# Editing a minibinder against a fibronectin type III domain-containing protein

The target is a fibronectin type III domain-containing protein from Bacteroidota.

Target sequence: MIFRIFLATETEQNLILYQISSYSAPKNDKRSAWLKWKPVDNAYAYNIYTGIAPDKLYNCIMVHNANDYWYKGMDKNMPYYFCIEAINENGVSAKTAIMKAE

Starting binder: SEDEREDAFFEVLEHLNRRRHELLERYEGDEARRQEINRVFNRFYQLLTRRFEESPSLDPIEEAEEEFDEFEREFLQ

Backbone model:
Amino acid sequence: MIFRIFLATETEQNLILYQISSYSAPKNDKRSAWLKWKPVDNAYAYNIYTGIAPDKLYNCIMVHNANDYWYKGMDKNMPYYFCIEAINENGVSAKTAIMKAE
Amino acid sequence: SEDEREDAFFEVLEHLNRRRHELLERYEGDEARRQEINRVFNRFYQLLTRRFEESPSLDPIEEAEEEFDEFEREFLQ
Repeated sequence: MIFRIFLATETEQNLILYQISSYSAPKNDKRSAWLKWKPVDNAYAYNIYTGIAPDKLYNCIMVHNANDYWYKGMDKNMPYYFCIEAINENGVSAKTAIMKAE
Repeated sequence: SEDEREDAFFEVLEHLNRRRHELLERYEGDEARRQEINRVFNRFYQLLTRRFEESPSLDPIEEAEEEFDEFEREFLQ
């Protein structure tokens, strides 16, 4: 069961980042990843955190009203890591586990 | 060609994301500055994507790259 309301002081365990797939261009590079996650009721947006090490997810992108995102502009020679959090009028959810783009 | 245009687009996006990472690392501990960096870079990302979708040429991509280089110089000054 996915809870429908976030409180700033509560952790919700119902947001799941469950799919990352790298887009392979004809040049055999991995310059993008397609992220998909299980949507959360009452969330109007999601923050996607990404970076090149599991402890350096510094880039933050907000996505409105969607449960997927095509992240472009990856260095094909670097590993990329992702996690997300859901946003409602009361705050943000716990972040998902960190997933590596493969 | 369209392949060359797409390669240029992805190269500029990759450059933009790399510079963002370097700046965010530099400003560790300064969360207000980091939020501003992410806000500005997300704006350039959206601008570049729109220009790529709306124009058949590389000129709008190169213009966005120049605007980004100017921002970076001013931000670091």

All structures and binding outcomes here are computer predictions, not measurements.

## F10M + E25L + N38H

Binder F10 rests on target R31 and K72, E25 pairs with target K56, and N38 hydrogen-bonds to the target backbone at Y58 and C60. How do these edits affect predicted binding?

Very negatively. No reliable pose emerges, perhaps because an aromatic ring, a charge and a backbone-binding amide change together.

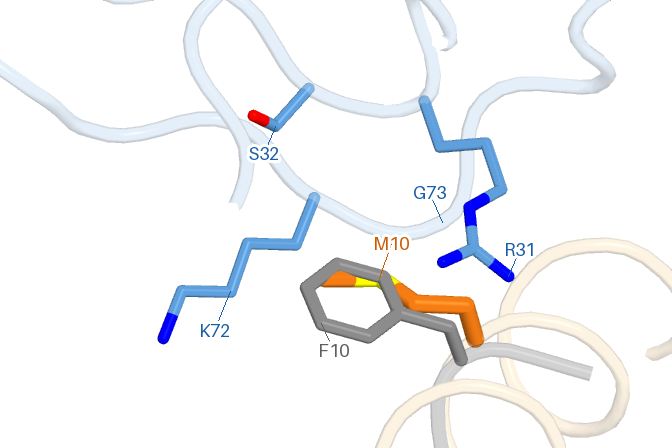
F10M near target R31 and K72, with the old side chain gray, the new one orange and target residues blue. These views use one predicted model apiece and draw its polar contacts as dashes; the discussion ignores those that don't recur across predictions.

## N17L + T49D

Binder N17 hydrogen-bonds to target Y71 and the backbone of K72 and G73, while T49 has no lasting contact. With these edits, would predicted binding strengthen?

No, it would weaken sharply, with no dependable pose. Leucine's side chain cannot hydrogen-bond, making N17L the likelier cause.

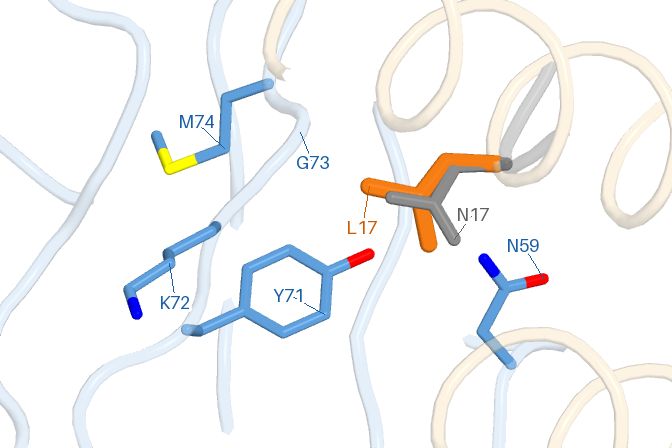
N17L overlaid on the parent's pose, near target Y71, K72 and G73.

## D3E + D7N + E11Y

These three binder acids only graze target K27 and R31. Are the edits expected to increase affinity?

No, a large decrease is expected, and placement becomes uncertain. Such faint contacts hardly explain it, though removing two negative charges near basic residues may matter.

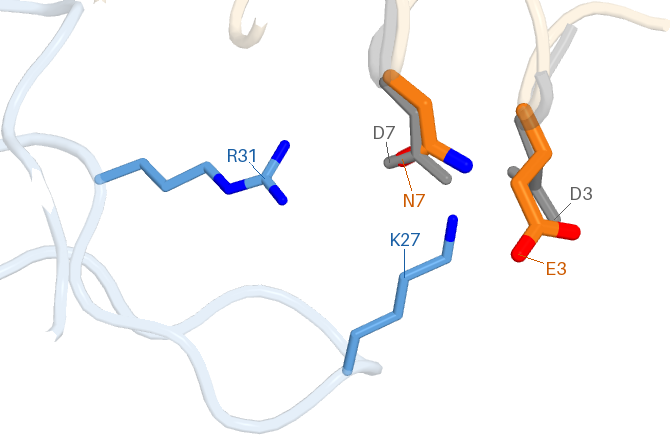
D7N and D3E overlaid on the parent's pose, near target K27 and R31.

## N17L + E25Q

Binder N17 bonds to target Y71–G73, and E25 meets target K56 and Y58. What is the expected outcome?

Probably much poorer binding, again without a credible pose. Sharing N17L with an earlier setback strengthens the suspicion against it.

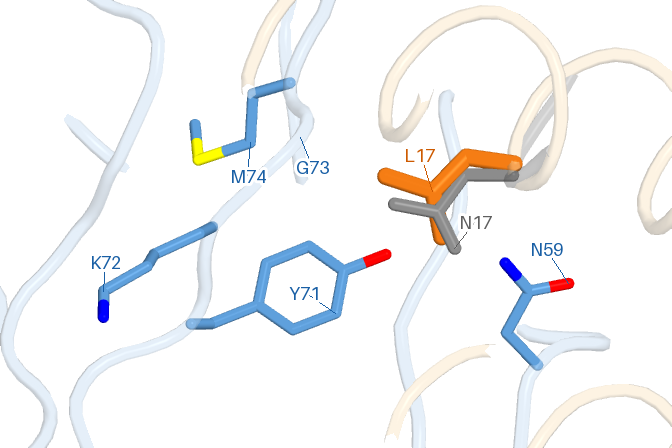
N17L overlaid on the parent's pose, beside target N59 and Y71–M74.

## E11D + R20Q + Y45M

Binder E11 brushes target R31, R20 lies against target N59, and Y45 hydrogen-bonds to target K72's backbone. How does predicted binding respond?

Positively, and this becomes the parent. D11 forms a salt bridge with R31 and Q20 hydrogen-bonds to N59, while M45 loses contact and binder N17 gives up its backbone bonds. The new polar pairings may outweigh the losses, but no edit is isolated.

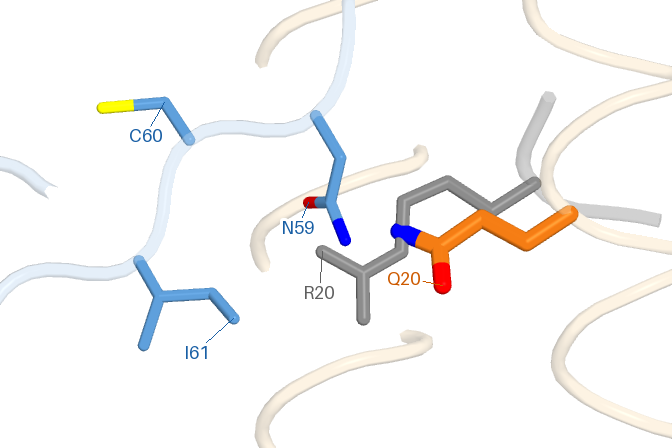
R20Q beside target N59, C60 and I61.

## L13E + N17Y + N38D

Binder L13 leans on target K72 and G73, N17 now bonds to target Y71 and Y80, and N38 to target Y58's backbone. Would these edits tighten modelled binding?

No, it would be far weaker, with no trustworthy pose. Tyrosine may crowd position 17, and aspartate lacks N38's hydrogen-bond donor.

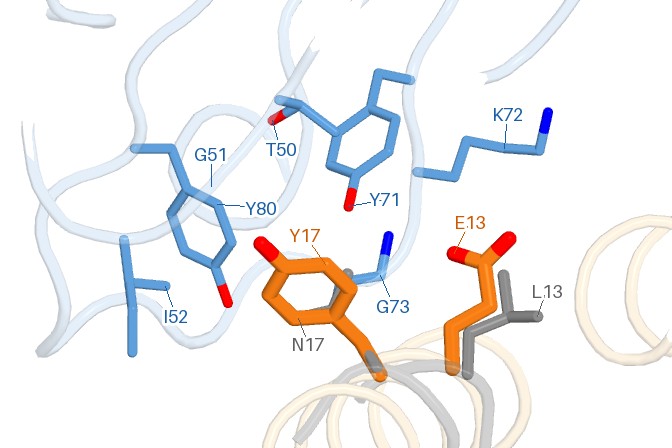
N17Y and L13E overlaid on the parent's pose, near target Y71, K72, G73 and Y80.

## E6H + N17L + N38Y

Binder E6 hydrogen-bonds to target N28, N17 to target Y71 and Y80, and N38 to target Y58's backbone. Is higher affinity expected?

No, a steep drop is expected, and no convincing complex forms. Replacing both small amides with greasier side chains plausibly disrupts their bonding.

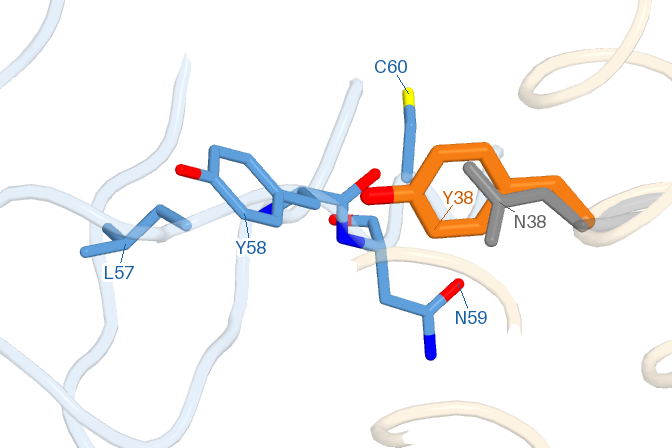
N38Y overlaid on the parent's pose, along target L57–C60.

## F9L + R18K

Binder F9 touches target K72, and R18 pairs with target D75. What binding outcome is predicted?

Probably little change, so the parent stays. L9 loses contact, but K18 keeps the salt bridge, suggesting that either positive side chain serves.

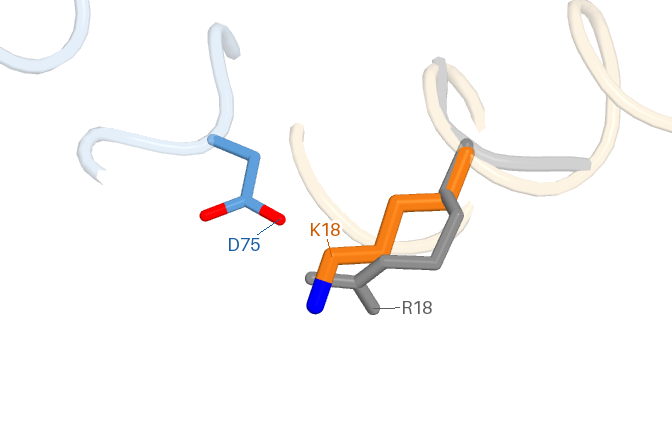
R18K beside target D75.

## L13F + E14N + L24I

Binder L13 sits on target K72 and G73, E14 pairs with target R31 near D75, and L24 covers target Y58 and N59. How is computed binding affected?

Very negatively, leaving the pose unresolved. Extra bulk at 13 or the lost charge at 14 could be responsible.

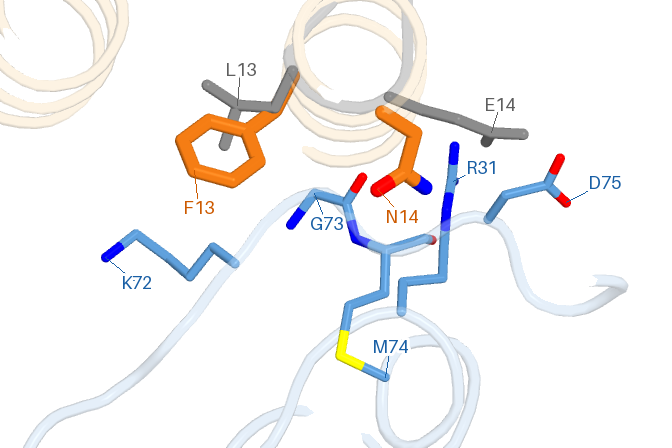
E14N and L13F overlaid on the parent's pose, near target R31, K72 and D75.

## E14D + R18E + R34W

Binder E14 and R18 form salt bridges with target R31 and D75 respectively, and R34 rests on target Y58. Would predicted binding strengthen with these edits?

No, it would fall steeply, with no reliable placement. Reversing the charge at 18 may turn attraction to D75 into repulsion.

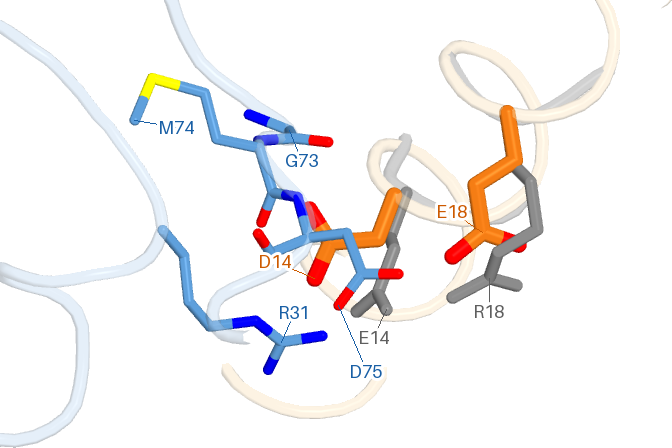
E14D and R18E overlaid on the parent's pose, near target R31 and D75.

## F10W + D11P + L24M

Binder F10 contacts target N28, R31 and K72, D11 pairs with R31, and L24 meets target Y58 and N59. Should affinity be expected to rise?

No, a large decrease is expected. W10 reaches target S32 and M24 keeps only Y58. P11 loses the salt bridge and may distort the first helix, as proline often does.

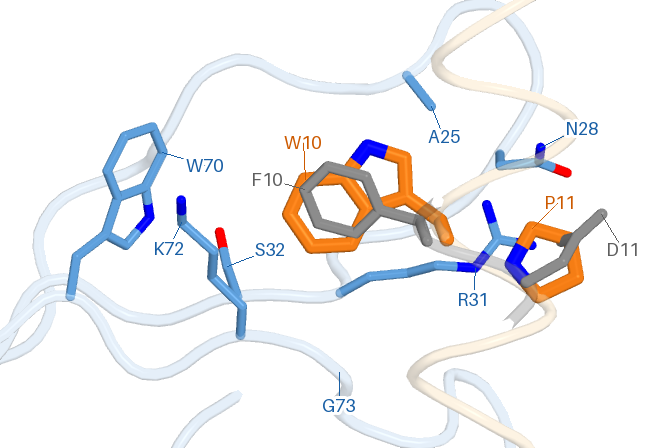
F10W and D11P near target R31, S32 and K72.

## F10Q + E25D

Binder F10 lies against target N28, R31 and K72, and E25 pairs with target K56. What is the expected result?

Probably similar binding, and the parent stays. Q10 still touches R31 and bonds to target G73's backbone, while D25 retains the salt bridge. A ring at 10 seems dispensable.

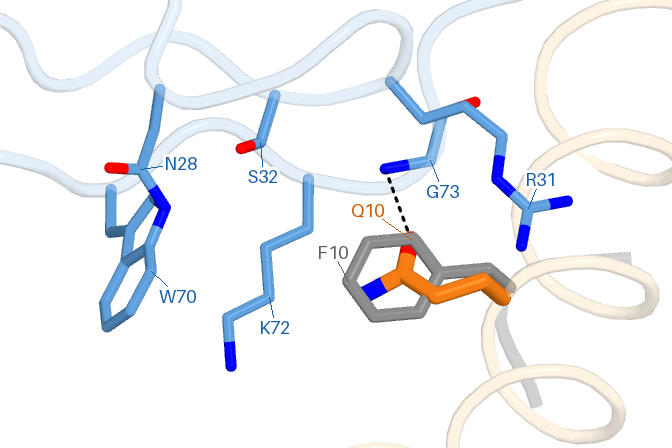
F10Q near target R31, K72 and G73.

## L24K + E25D

Binder L24 rests on target Y58 and N59, and E25 on target K56. What happens to predicted binding?

It falls sharply. K24 hydrogen-bonds to N59 and D25 pairs with K56, but binder Q20 and N38 lose their bonds to N59 and Y58. Since E25D was tolerated last round, the long, positive lysine is the likelier cause.

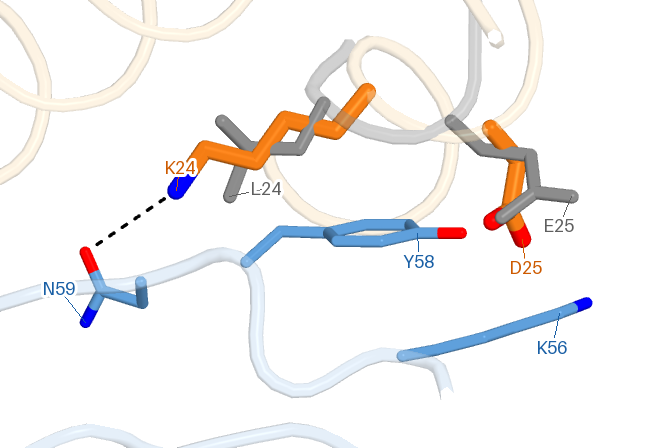
L24K and E25D near target K56, Y58 and N59.

## D3L + F10Y

Binder D3 pairs with target K27, and F10 touches target N28, R31 and K72. Would these edits strengthen modelled binding?

No, it would stay about level, so the parent remains. L3 loses contact, but Y10 keeps R31 and K72, and binder D7 gains a salt bridge to R31, possibly compensating.

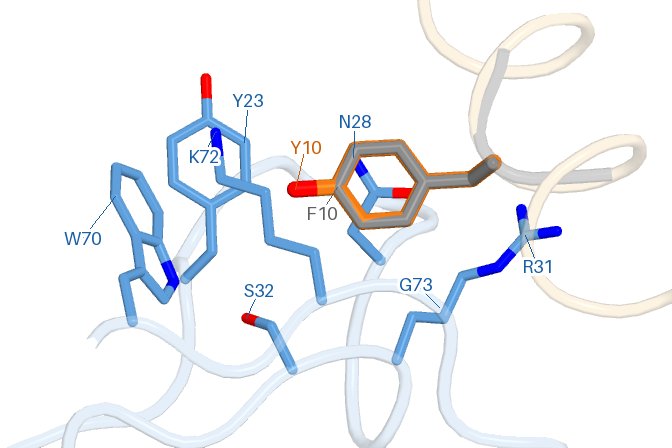
F10Y near target N28, R31 and K72.

## L24T + E25Q

Binder L24 lies on target Y58 and N59, and E25 forms a salt bridge with target K56. Is an increase in affinity expected?

Yes, and this becomes the parent. T24 touches Y58 and hydrogen-bonds to N59, while Q25 trades K56 for target I52 and Y58. K24 also bonded to N59, so compact, neutral side chains may matter more than that bond. E25Q's presence here also points toward N17L in their earlier pairing.

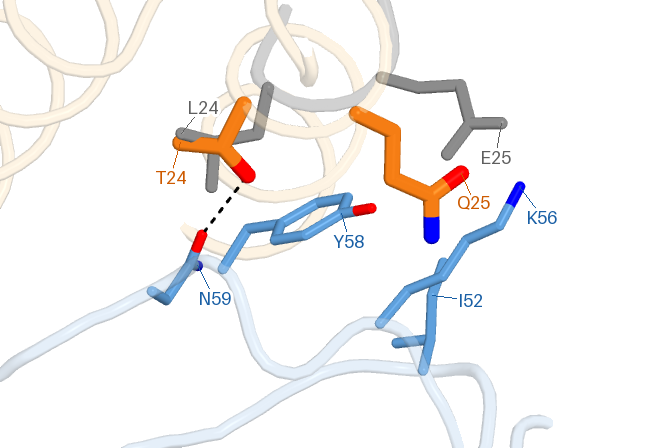
L24T and E25Q near target I52, K56, Y58 and N59.

## F10E + E28V

Binder F10 now contacts target R31, W70 and K72, while E28, in a loop, pairs with target K56 and hydrogen-bonds to Y58. What outcome is expected?

Probably diminished binding, so the parent stands. E10 bonds to target G73's backbone but leaves W70 and K72, and V28 merely touches Y58. Q10 made similar contacts without evident cost, so E10's charge or E28's lost bonds may be responsible.

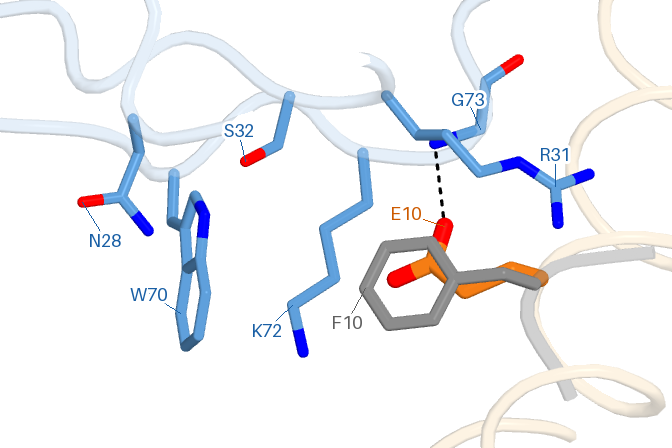
F10E near target R31, W70, K72 and G73.

## The best design

The best design carries E11D + R20Q + Y45M + L24T + E25Q and is predicted to bind far better than the start.

Final binder: SEDEREDAFFDVLEHLNRRQHELTQRYEGDEARRQEINRVFNRFMQLLTRRFEESPSLDPIEEAEEEFDEFEREFLQ

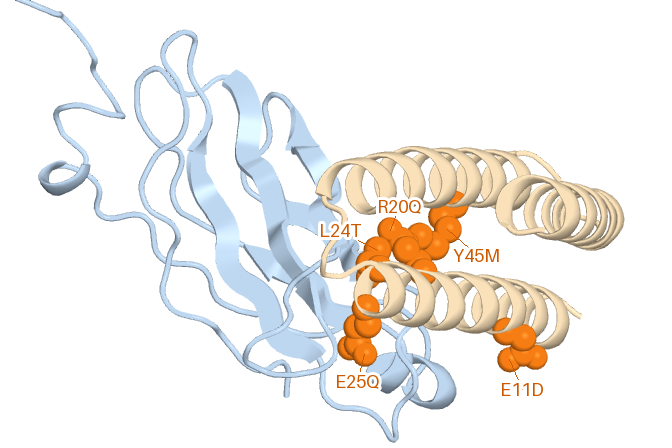
The final complex, with the target pale blue, the binder pale orange and the changed side chains as orange spheres.

## What this target wants

The predictions favor a first helix with acids at binder positions 7, 11 and 14 facing target K27 and R31, and arginine or lysine at 18 near target D75. Binder L13 rests on target K72, while position 10 tolerates phenylalanine, tyrosine or glutamine in the combinations tried.

They also favor small polar groups along the target's strands: binder N17 at Y71 and K72, and N38 and N42 at the backbone of Y58 and C60. Every variant replacing N17 or N38 fares far worse, though neither is changed alone.

Around target I52, Y58 and N59, the favored binder residues are Q20, H21, T24 and Q25, with E28 supplying the acid for target K56. The predictions discourage proline within the first helix, an acid at 18, lysine at 24, and bulky or greasy replacements for N17 and N38.